The target is a transcriptional regulator of the AlpA family from Rhodobacterales, possibly a single domain of it, and the binder is a 94-residue minibinder.

Target sequence: MSQFTSSEIPEARGKNLMTVREVAGELNVGVSTIWRWAKNGDLPQPIKICGSTRWRRADIETLIAIAAA

Starting binder sequence: SREKLKKEYKKLIEKFIKYAKEAEKYGVDASAFLEFVKSAKKIKELSFEDLANIADLMEKIVKELGKIGLKEKAEEYKKALNRFEDLIEKLYFQ

Co-folded model of the target and the binder:
């Protein structure tokens, strides 16, 4: 019963929004580097959720795709 | 409050100094960190770049500990570094 009525959301671990640590890991840099890039406007615009800073995964992936081109 | 956050990061910097000296006992070069913090301790309120530099230098120490196989020590230092980086967010990105 619970499994059919969406008691379980079938999405991977909320990865649509990334923490600073997740972004740092994906880009293989330190967290302080992410903050520097954010401060300088070098990253996609983050969003604020309940006082926490997050980045949309799609935006980070677009950045990576552009850098790889 | 900003004053509370200042007290917290100053406590963490003192902890980092102890960590850096401990890391030197294991052969990790922490001289850049210790030299920077010696100057930074004289400043009443550290800038974003000062805090980011402290975090960068501590992260290098954490990585070196991991490279020489001291994974539990590296994890211990990383936990404190994570808290320090959270304070940077609260001070400059709230």
């Amino acid at each position: 019963m619970s499994q059919f009525t969406s008691s379980e959301i079938p999405e991977a671990r909320g990865k649509n929004l990334m923490t600073v640590r997740e972004v740092a890991g994906e880009l293989n840099v330190g967290v302080s580097t992410i903050w520097r890039w954010a401060k300088n406007g070098d990253l996609p615009q983050p969003i604020k959720i309940c006082g926490s800073t997050r980045w949309r995964r799609a935006d980070i992936e677009t950045l990576i795709a552009i850098a790889a081109a | 409050s900003r004053e509370k956050l200042k007290k917290e990061y100053k406590k963490l910097i003192e902890k980092f100094i102890k960590y850096a000296k401990e890391a030197e006992k294991y052969g990790v070069d922490a001289s850049a960190f210790l030299e920077f913090v010696k100057s930074a301790k004289k400043i009443k309120e550290l800038s974003f770049e000062d805090l980011a530099n402290i975090a960068d230098l501590m992260e290098k120490i954490v990585k070196e500990l991991g490279k020489i196989g001291l994974k539990e020590k590296a994890e211990e230092y990383k936990k404190a570094l994570n808290r320090f980086e959270d304070l940077i967010e609260k001070l400059y990105f709230q």

Every structure and every outcome described here is a computed prediction; nothing has been measured in the laboratory.

## Mutant 1: F93Y

F93Y, in the binder's fourth helix, ranks far worse than the incumbent, which here is the starting design, so Phe93 stays. In the incumbent, Phe93 lies against Trp35, Ala38 and Lys39 of a target helix, and its backbone hydrogen-bonds to the target's Lys48. The mutant's modelled pose is too uncertain to show what Tyr93 does instead. Tyrosine keeps the aromatic ring and adds a hydroxyl, so the likely problem is a polar group placed in a largely apolar contact.

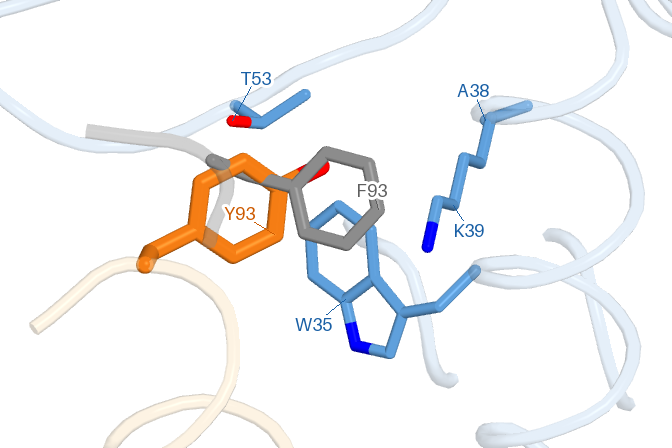
Close-up of F93Y, with the old side chain in gray, the new one in orange and the target's Trp35, Ala38, Lys39 and Thr53 in blue. Throughout, dashed lines are the polar contacts of just the one model drawn; the text counts only contacts that most of the models share.

## Mutant 2: E89K

E89K, one helical turn before Phe93, brings a large predicted loss, and the incumbent keeps Glu89. That glutamate rests on the target's Trp35 and hydrogen-bonds to Thr53, a strand residue, through both its backbone and its side chain. Lysine reverses the charge at this spot. No reliable contacts can be read for Lys89, but the size of the loss suggests that a negative charge matters here.

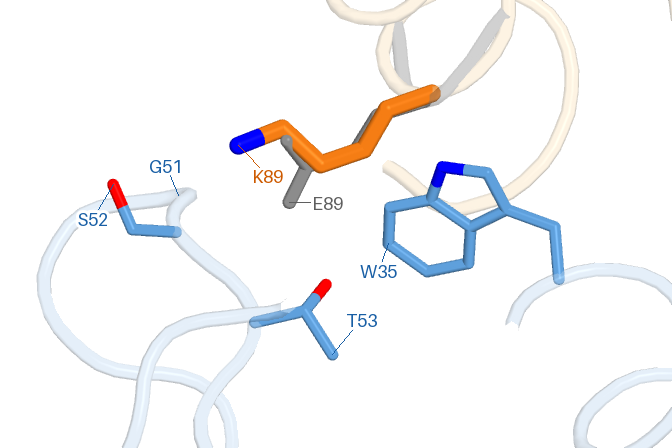
Close-up of E89K, laid onto the earlier design's pose, with the target's Trp35, Gly51, Ser52 and Thr53.

## Mutant 3: F48E

With F48E, in the binder's third helix, the modelled interface deteriorates badly, and the mutation is dropped. Phe48 covers Trp35, Arg36 and Lys39 on the target helix. Two of those three residues are positively charged, so an acid might look attractive on paper. The prediction disagrees, though the pose is too unsure to show where Glu48 goes. A reasonable inference is that the contact depends on an apolar side chain, which a charged one does not replace.

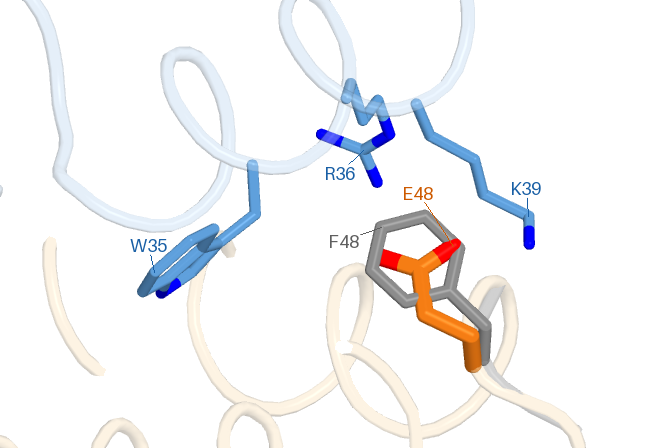
Close-up of F48E, laid onto the earlier design's pose, with the target's Trp35, Arg36 and Lys39.

## Mutant 4: F48Q

F48Q is also a far poorer predicted binder than the incumbent, so Phe48 remains. The contacts at stake are the same: the phenylalanine ring against the target's Trp35, Arg36 and Lys39. Glutamine carries no charge but is still polar, and its modelled placement cannot be trusted in detail. Since the loss is large with or without a charge, polarity itself is the simpler explanation.

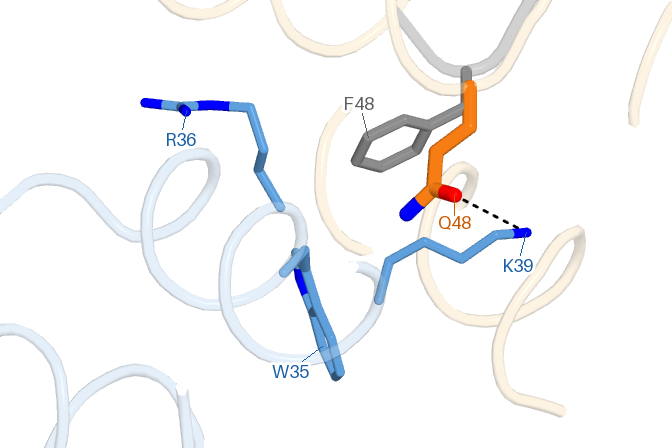
Close-up of F48Q, with the target's Trp35, Arg36 and Lys39.

## Mutant 5: E85Y

E85Y, in the fourth helix, ranks worse than the incumbent, and Glu85 is kept. In the starting design Glu85 has a modest role, lying against the target's Val31. Tyrosine offers much more surface, but the model does not settle on a dependable arrangement for it, so the contacts do not explain the result. One possibility is that its hydroxyl, a polar group, is poorly accommodated near apolar Val31.

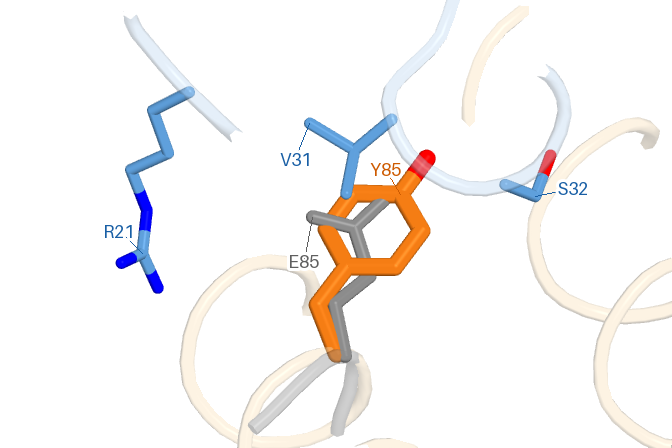
Close-up of E85Y, with the target's Arg21, Val31 and Ser32.

## Mutant 6: D56G

D56G, in the third helix, gives a predicted loss, and the incumbent stands. Asp56 does two jobs in the modelled interface: it hydrogen-bonds to the target's Ser32 and forms a salt bridge with Arg36. Glycine has no side chain and can do neither. The mutant's own pose is uncertain, but losing a negative charge that faces an arginine is a plausible cause.

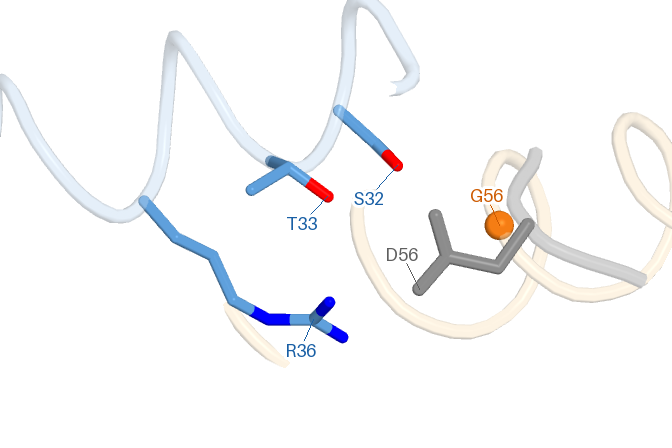
Close-up of D56G, with the target's Ser32, Thr33 and Arg36.

## Mutant 7: D86E

D86E, in the fourth helix, ranks worse, so Asp86 stays in the incumbent. Asp86 forms a salt bridge with the target's Arg21. Glutamate carries the same charge on a longer side chain, so a loss of charge cannot be the reason. The pose is not clear enough to say whether the salt bridge survives. The extra length may simply fit less well, though the contacts do not prove it.

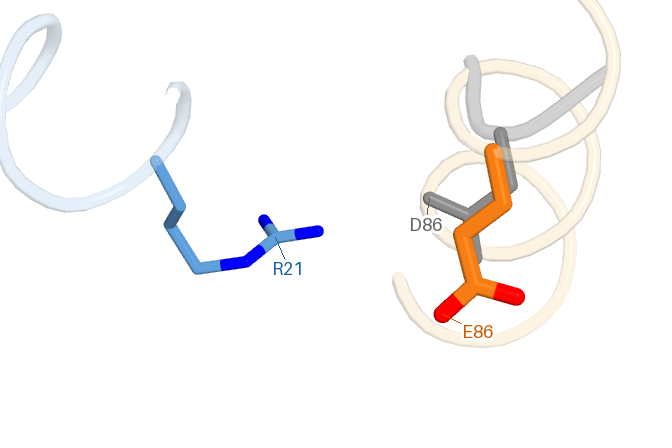
Close-up of D86E, with the target's Arg21.

## Mutant 8: A52L

A52L, in the third helix, is a better predicted binder than the incumbent and becomes the new one. Ala52 makes only slight contact with the target's Ser32 and Arg36. Leu52 rests firmly on both and also reaches Trp35. There is a price elsewhere: the binder's Asn53 loses its hydrogen bond to Arg36, and its Ile88 no longer touches Trp35. The likely reason for the net gain is size, since a larger apolar side chain covers more of the target helix.

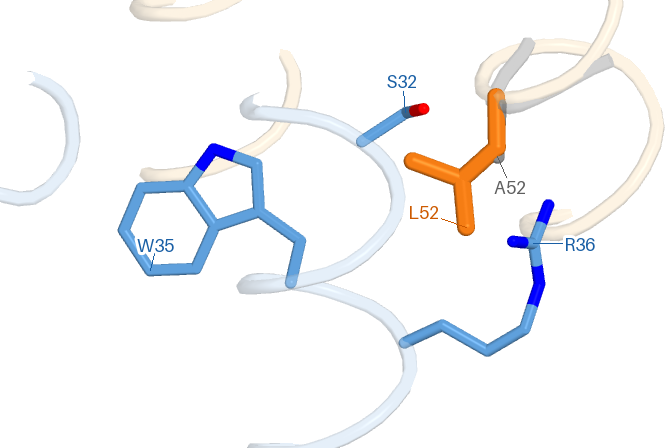
Close-up of A52L, with the target's Ser32, Trp35 and Arg36.

## Mutant 9: E85F

E85F, made on the design that already carries A52L, improves the modelled interface, and the incumbent now holds A52L/E85F. Before the change, Glu85 touches the target's Val31 and forms a salt bridge with Arg21. Phe85 gives up that salt bridge but spreads over Val31, Ser32 and Trp35. The binder's Gln94 also settles against the target's Gly51, with its side chain hydrogen-bonding to the Gly51 backbone. Wider apolar contact seems to be worth more here than the lost charge pair.

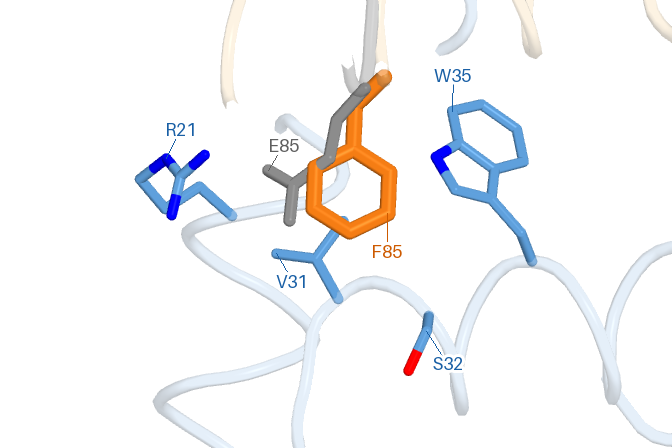
Close-up of E85F, with the target's Arg21, Val31, Ser32 and Trp35.

## Mutant 10: K78W

K78W, near the start of the fourth helix, ranks worse than the incumbent, and Lys78 is retained. Lys78 has no lasting contact with the target, whereas Trp78 lies against Arg21. The local picture therefore looks like an improvement, while at the far end of the helix Gln94 loses its contact with the target's Gly51. That one lost contact may contribute, but it does not fully explain the result. An added contact is not automatically a predicted gain.

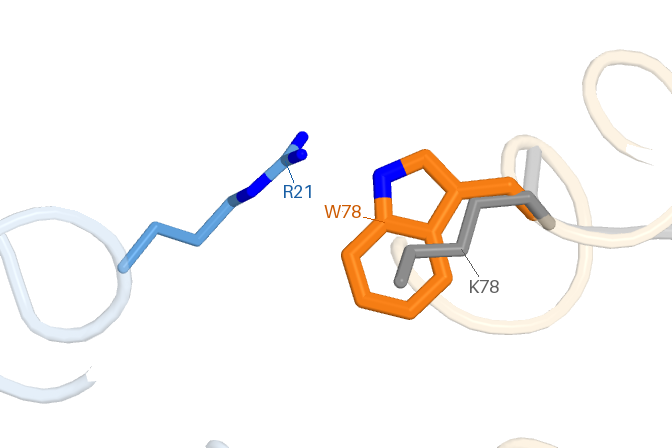
Close-up of K78W, with the target's Arg21.

## Mutant 11: E89Q

E89Q returns to position 89 and brings a large predicted loss, so the incumbent keeps Glu89. Glutamine is close to glutamate in size but has no charge. Gln89 still touches the target's Trp35 and adds contact with Ser52 and Thr53, yet both hydrogen bonds to Thr53 disappear, replaced by one from its side chain to the Gly51 backbone. With size nearly constant, the missing negative charge is the most likely reason.

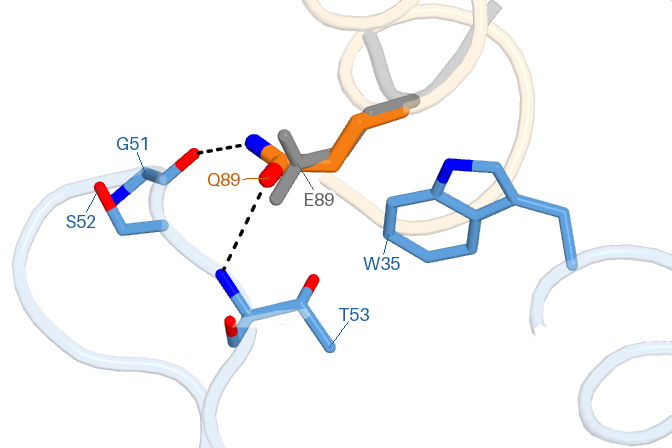
Close-up of E89Q, with the target's Trp35, Gly51, Ser52 and Thr53.

## Mutant 12: F93M

F93M ranks level with the incumbent, and with no advantage to show it is not carried forward. Met93 covers the same target residues as Phe93, namely Trp35, Ala38 and Lys39, and its backbone hydrogen-bonds to Lys48. Against that, Gln94 loses its contact with Gly51. Methionine is flexible and not aromatic, but it is apolar, which is probably why it can stand in for phenylalanine here.

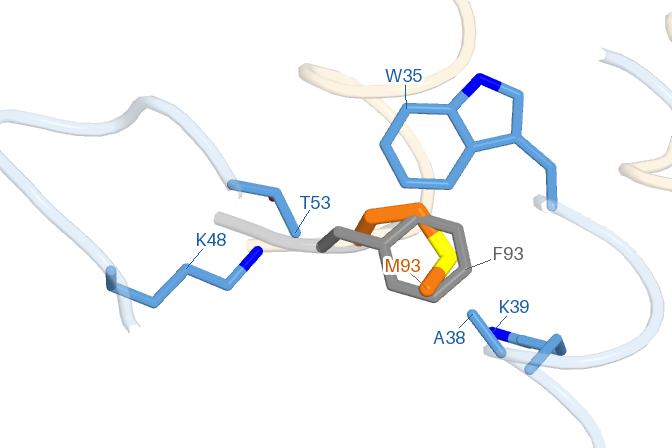
Close-up of F93M, with the target's Trp35, Ala38, Lys39, Lys48 and Thr53.

## Mutant 13: F85N

F85N is a far poorer predicted binder, and the incumbent keeps Phe85. The phenylalanine spans the target's Val31, Ser32 and Trp35, while the smaller Asn85 holds on only to Val31. Ile88 moves into contact with Trp35, which does not make up the difference, and the binder's Glu49 no longer lies against Arg36. A small polar side chain likely leaves too much of the apolar contact unfilled.

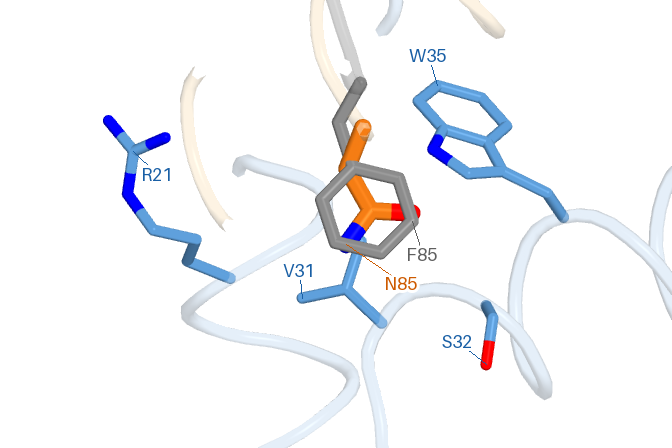
Close-up of F85N, with the target's Arg21, Val31, Ser32 and Trp35.

## Mutant 14: L52A

L52A restores the original alanine while leaving Phe85 in place. The modelled interface deteriorates sharply, so Leu52 stays. Contact with the target's Trp35 is lost at this position, and what remains with Ser32 and Arg36 is slight. Phe85 also lets go of Trp35, although Ile88 takes up contact with it. The loss of apolar bulk is the likely cause, and the wider changes suggest that Leu52 helps Phe85 keep its place.

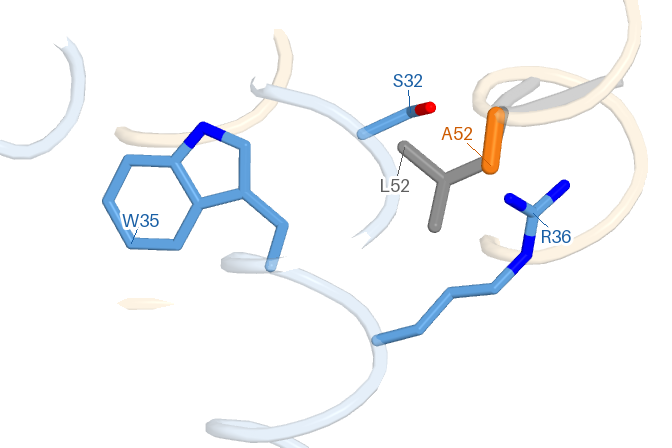
Close-up of L52A, with the target's Ser32, Trp35 and Arg36.

## Mutant 15: E89Y

E89Y ranks far worse, and Glu89 remains in the incumbent. Tyr89 leaves the target's Trp35 and lies instead against Pro46, Lys48 and Thr53, with no hydrogen bond to Thr53. The whole binder also sits differently on the target. Glu59 now pairs with Arg21 and Lys78 touches it, while Asp56 loses both its hydrogen bond to Ser32 and its salt bridge with Arg36. A bulky, uncharged ring seems a poor substitute for a compact acid.

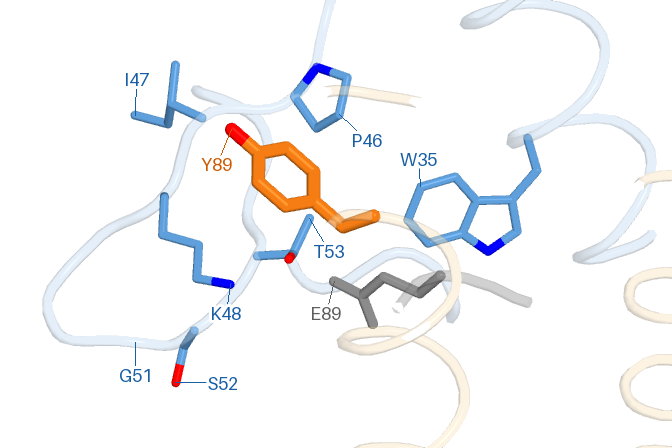
Close-up of E89Y, with the target's Trp35, Pro46, Ile47, Lys48, Gly51, Ser52 and Thr53.

## Mutant 16: F48Y

F48Y brings another large predicted loss, and Phe48 is kept. Tyr48 retains contact with the target's Lys39, but not with the Trp35 and Arg36 side chains, and its own side chain hydrogen-bonds to the Trp35 backbone. Around it, Glu59 gains contacts near Gly30, Val31 and Ser32, while Asp56 loses its salt bridge with Arg36 and Gln94 leaves Gly51. The ring is still there, so the added polar hydroxyl is the probable culprit.

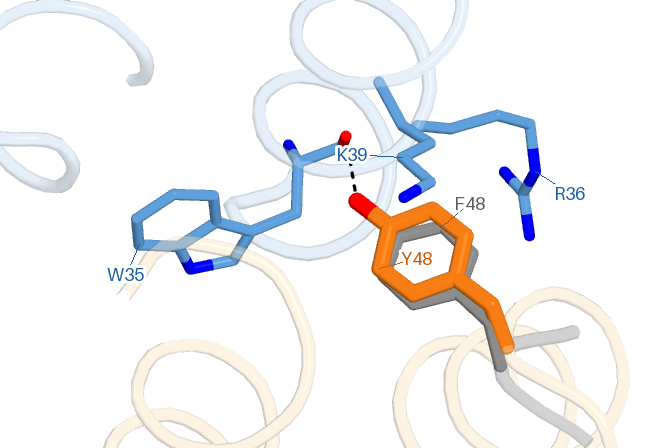
Close-up of F48Y, with the target's Trp35, Arg36 and Lys39.

## Mutant 17: E89L

E89L is a far poorer predicted binder than the incumbent, so Glu89 survives again. Leucine could in principle lie against the target's Trp35, but it has neither a charge nor a side chain able to hydrogen-bond to Thr53. The model gives no trustworthy view of its contacts. The result fits the idea that an apolar side chain cannot do the acid's work at this position.

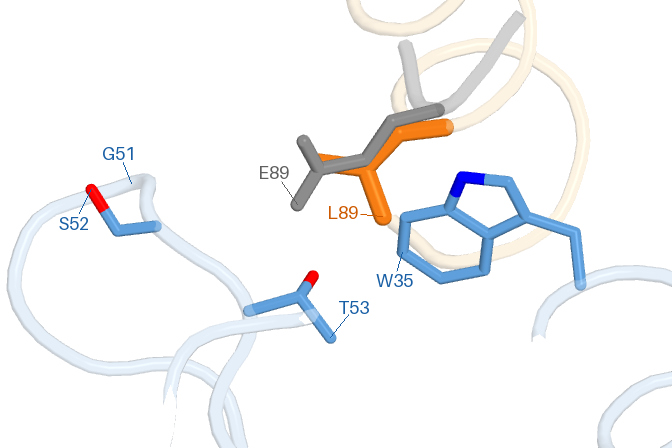
Close-up of E89L, with the target's Trp35, Gly51, Ser52 and Thr53.

## Mutant 18: E89D

E89D gives a predicted gain and is carried forward, so the incumbent becomes A52L/E85F/E89D. Asp89 repeats all of Glu89's contacts: it touches the target's Trp35 and hydrogen-bonds to Thr53 through both backbone and side chain. Nearby, Gln94 exchanges its hydrogen bond to the Gly51 backbone for one to Thr53. The negative charge is preserved on a shorter side chain, which may suit the space better, though such similar contacts do not firmly explain the gain.

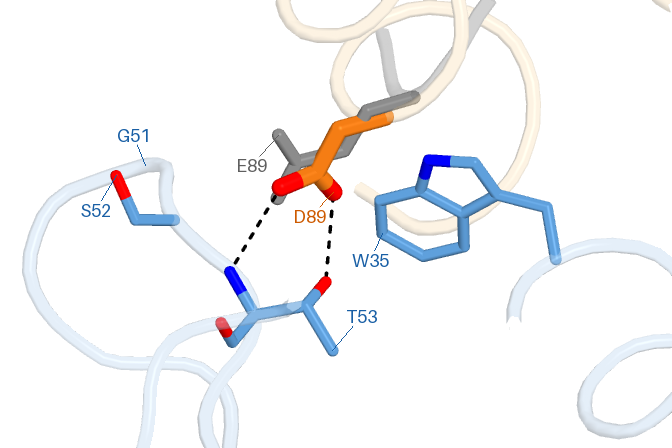
Close-up of E89D, with the target's Trp35, Gly51, Ser52 and Thr53.

## Mutant 19: F85I

F85I ranks worse than the incumbent, and Phe85 stays. Ile85 keeps the target's Val31 but loses Ser32 and Trp35. Asp89 gains some contact with Thr53, while Asn53 loses its hydrogen bond to Arg36. Isoleucine is apolar, so polarity is not the issue this time; its smaller, non-aromatic side chain probably covers too little.

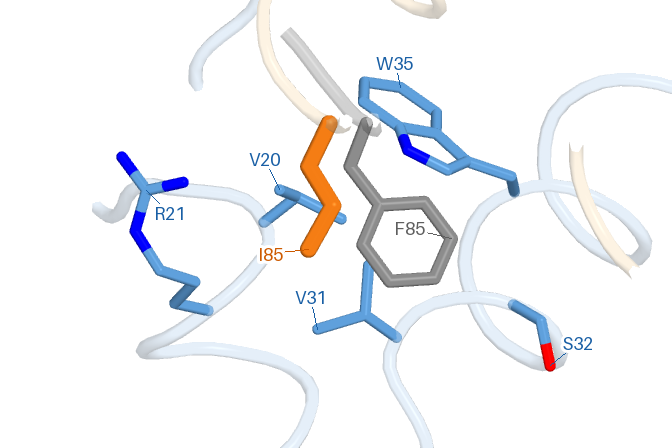
Close-up of F85I, with the target's Val20, Arg21, Val31, Ser32 and Trp35.

## The best design

The best design overall is the last incumbent, A52L/E85F/E89D, which ranks far better than the starting design.

Final binder sequence: SREKLKKEYKKLIEKFIKYAKEAEKYGVDASAFLEFVKSAKKIKELSFEDLLNIADLMEKIVKELGKIGLKEKAEEYKKALNRFFDLIDKLYFQ

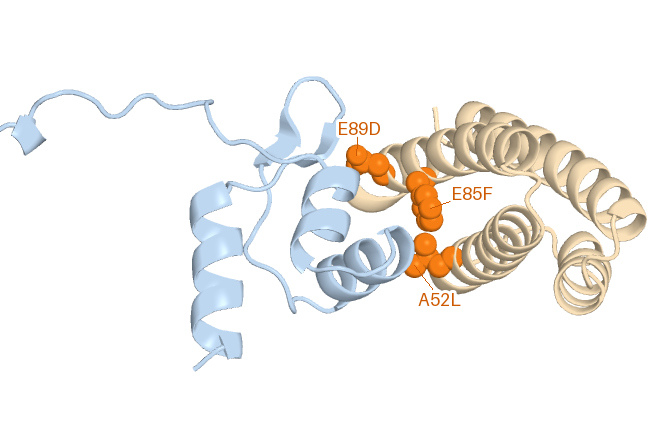
The whole final complex, with the target in pale blue, the binder in pale orange and the side chains that differ from the start as orange spheres.

## What this target wants from a binder

The predictions favor an apolar surface laid over the target helix that runs from Val31 to Lys39, with Trp35 at its center and acids placed around it.

Binder positions 48, 52, 85 and 93 carry the apolar part. Position 48 favors phenylalanine: glutamate, glutamine and tyrosine all cost a great deal, so polar groups are best avoided there, even on an aromatic ring. Position 93 accepts phenylalanine or methionine about equally but not tyrosine, which points to apolar character rather than aromaticity. Position 52 favors leucine over alanine, and more strongly once Phe85 is present. Position 85 favors phenylalanine; isoleucine is worse and asparagine much worse. Tyrosine also does poorly there, but it was tried before Leu52 was in place, so that comparison is less direct.

Position 89 needs a negative charge beside Trp35 and Thr53. Aspartate is predicted to be better than glutamate, while lysine, glutamine, tyrosine and leucine all fall far behind. Acids also suit positions 56 and 86, which face the target's Arg36 and Arg21. Glycine is disfavored at 56, and at 86 aspartate is preferred to the longer glutamate.

Glu49, Asn53, Asn82, Ile88 and Gln94 also touch the target in the final model, but none was varied, so their importance remains open. Lastly, K78W is a caution against adding bulk at the edge merely to gain a contact with Arg21.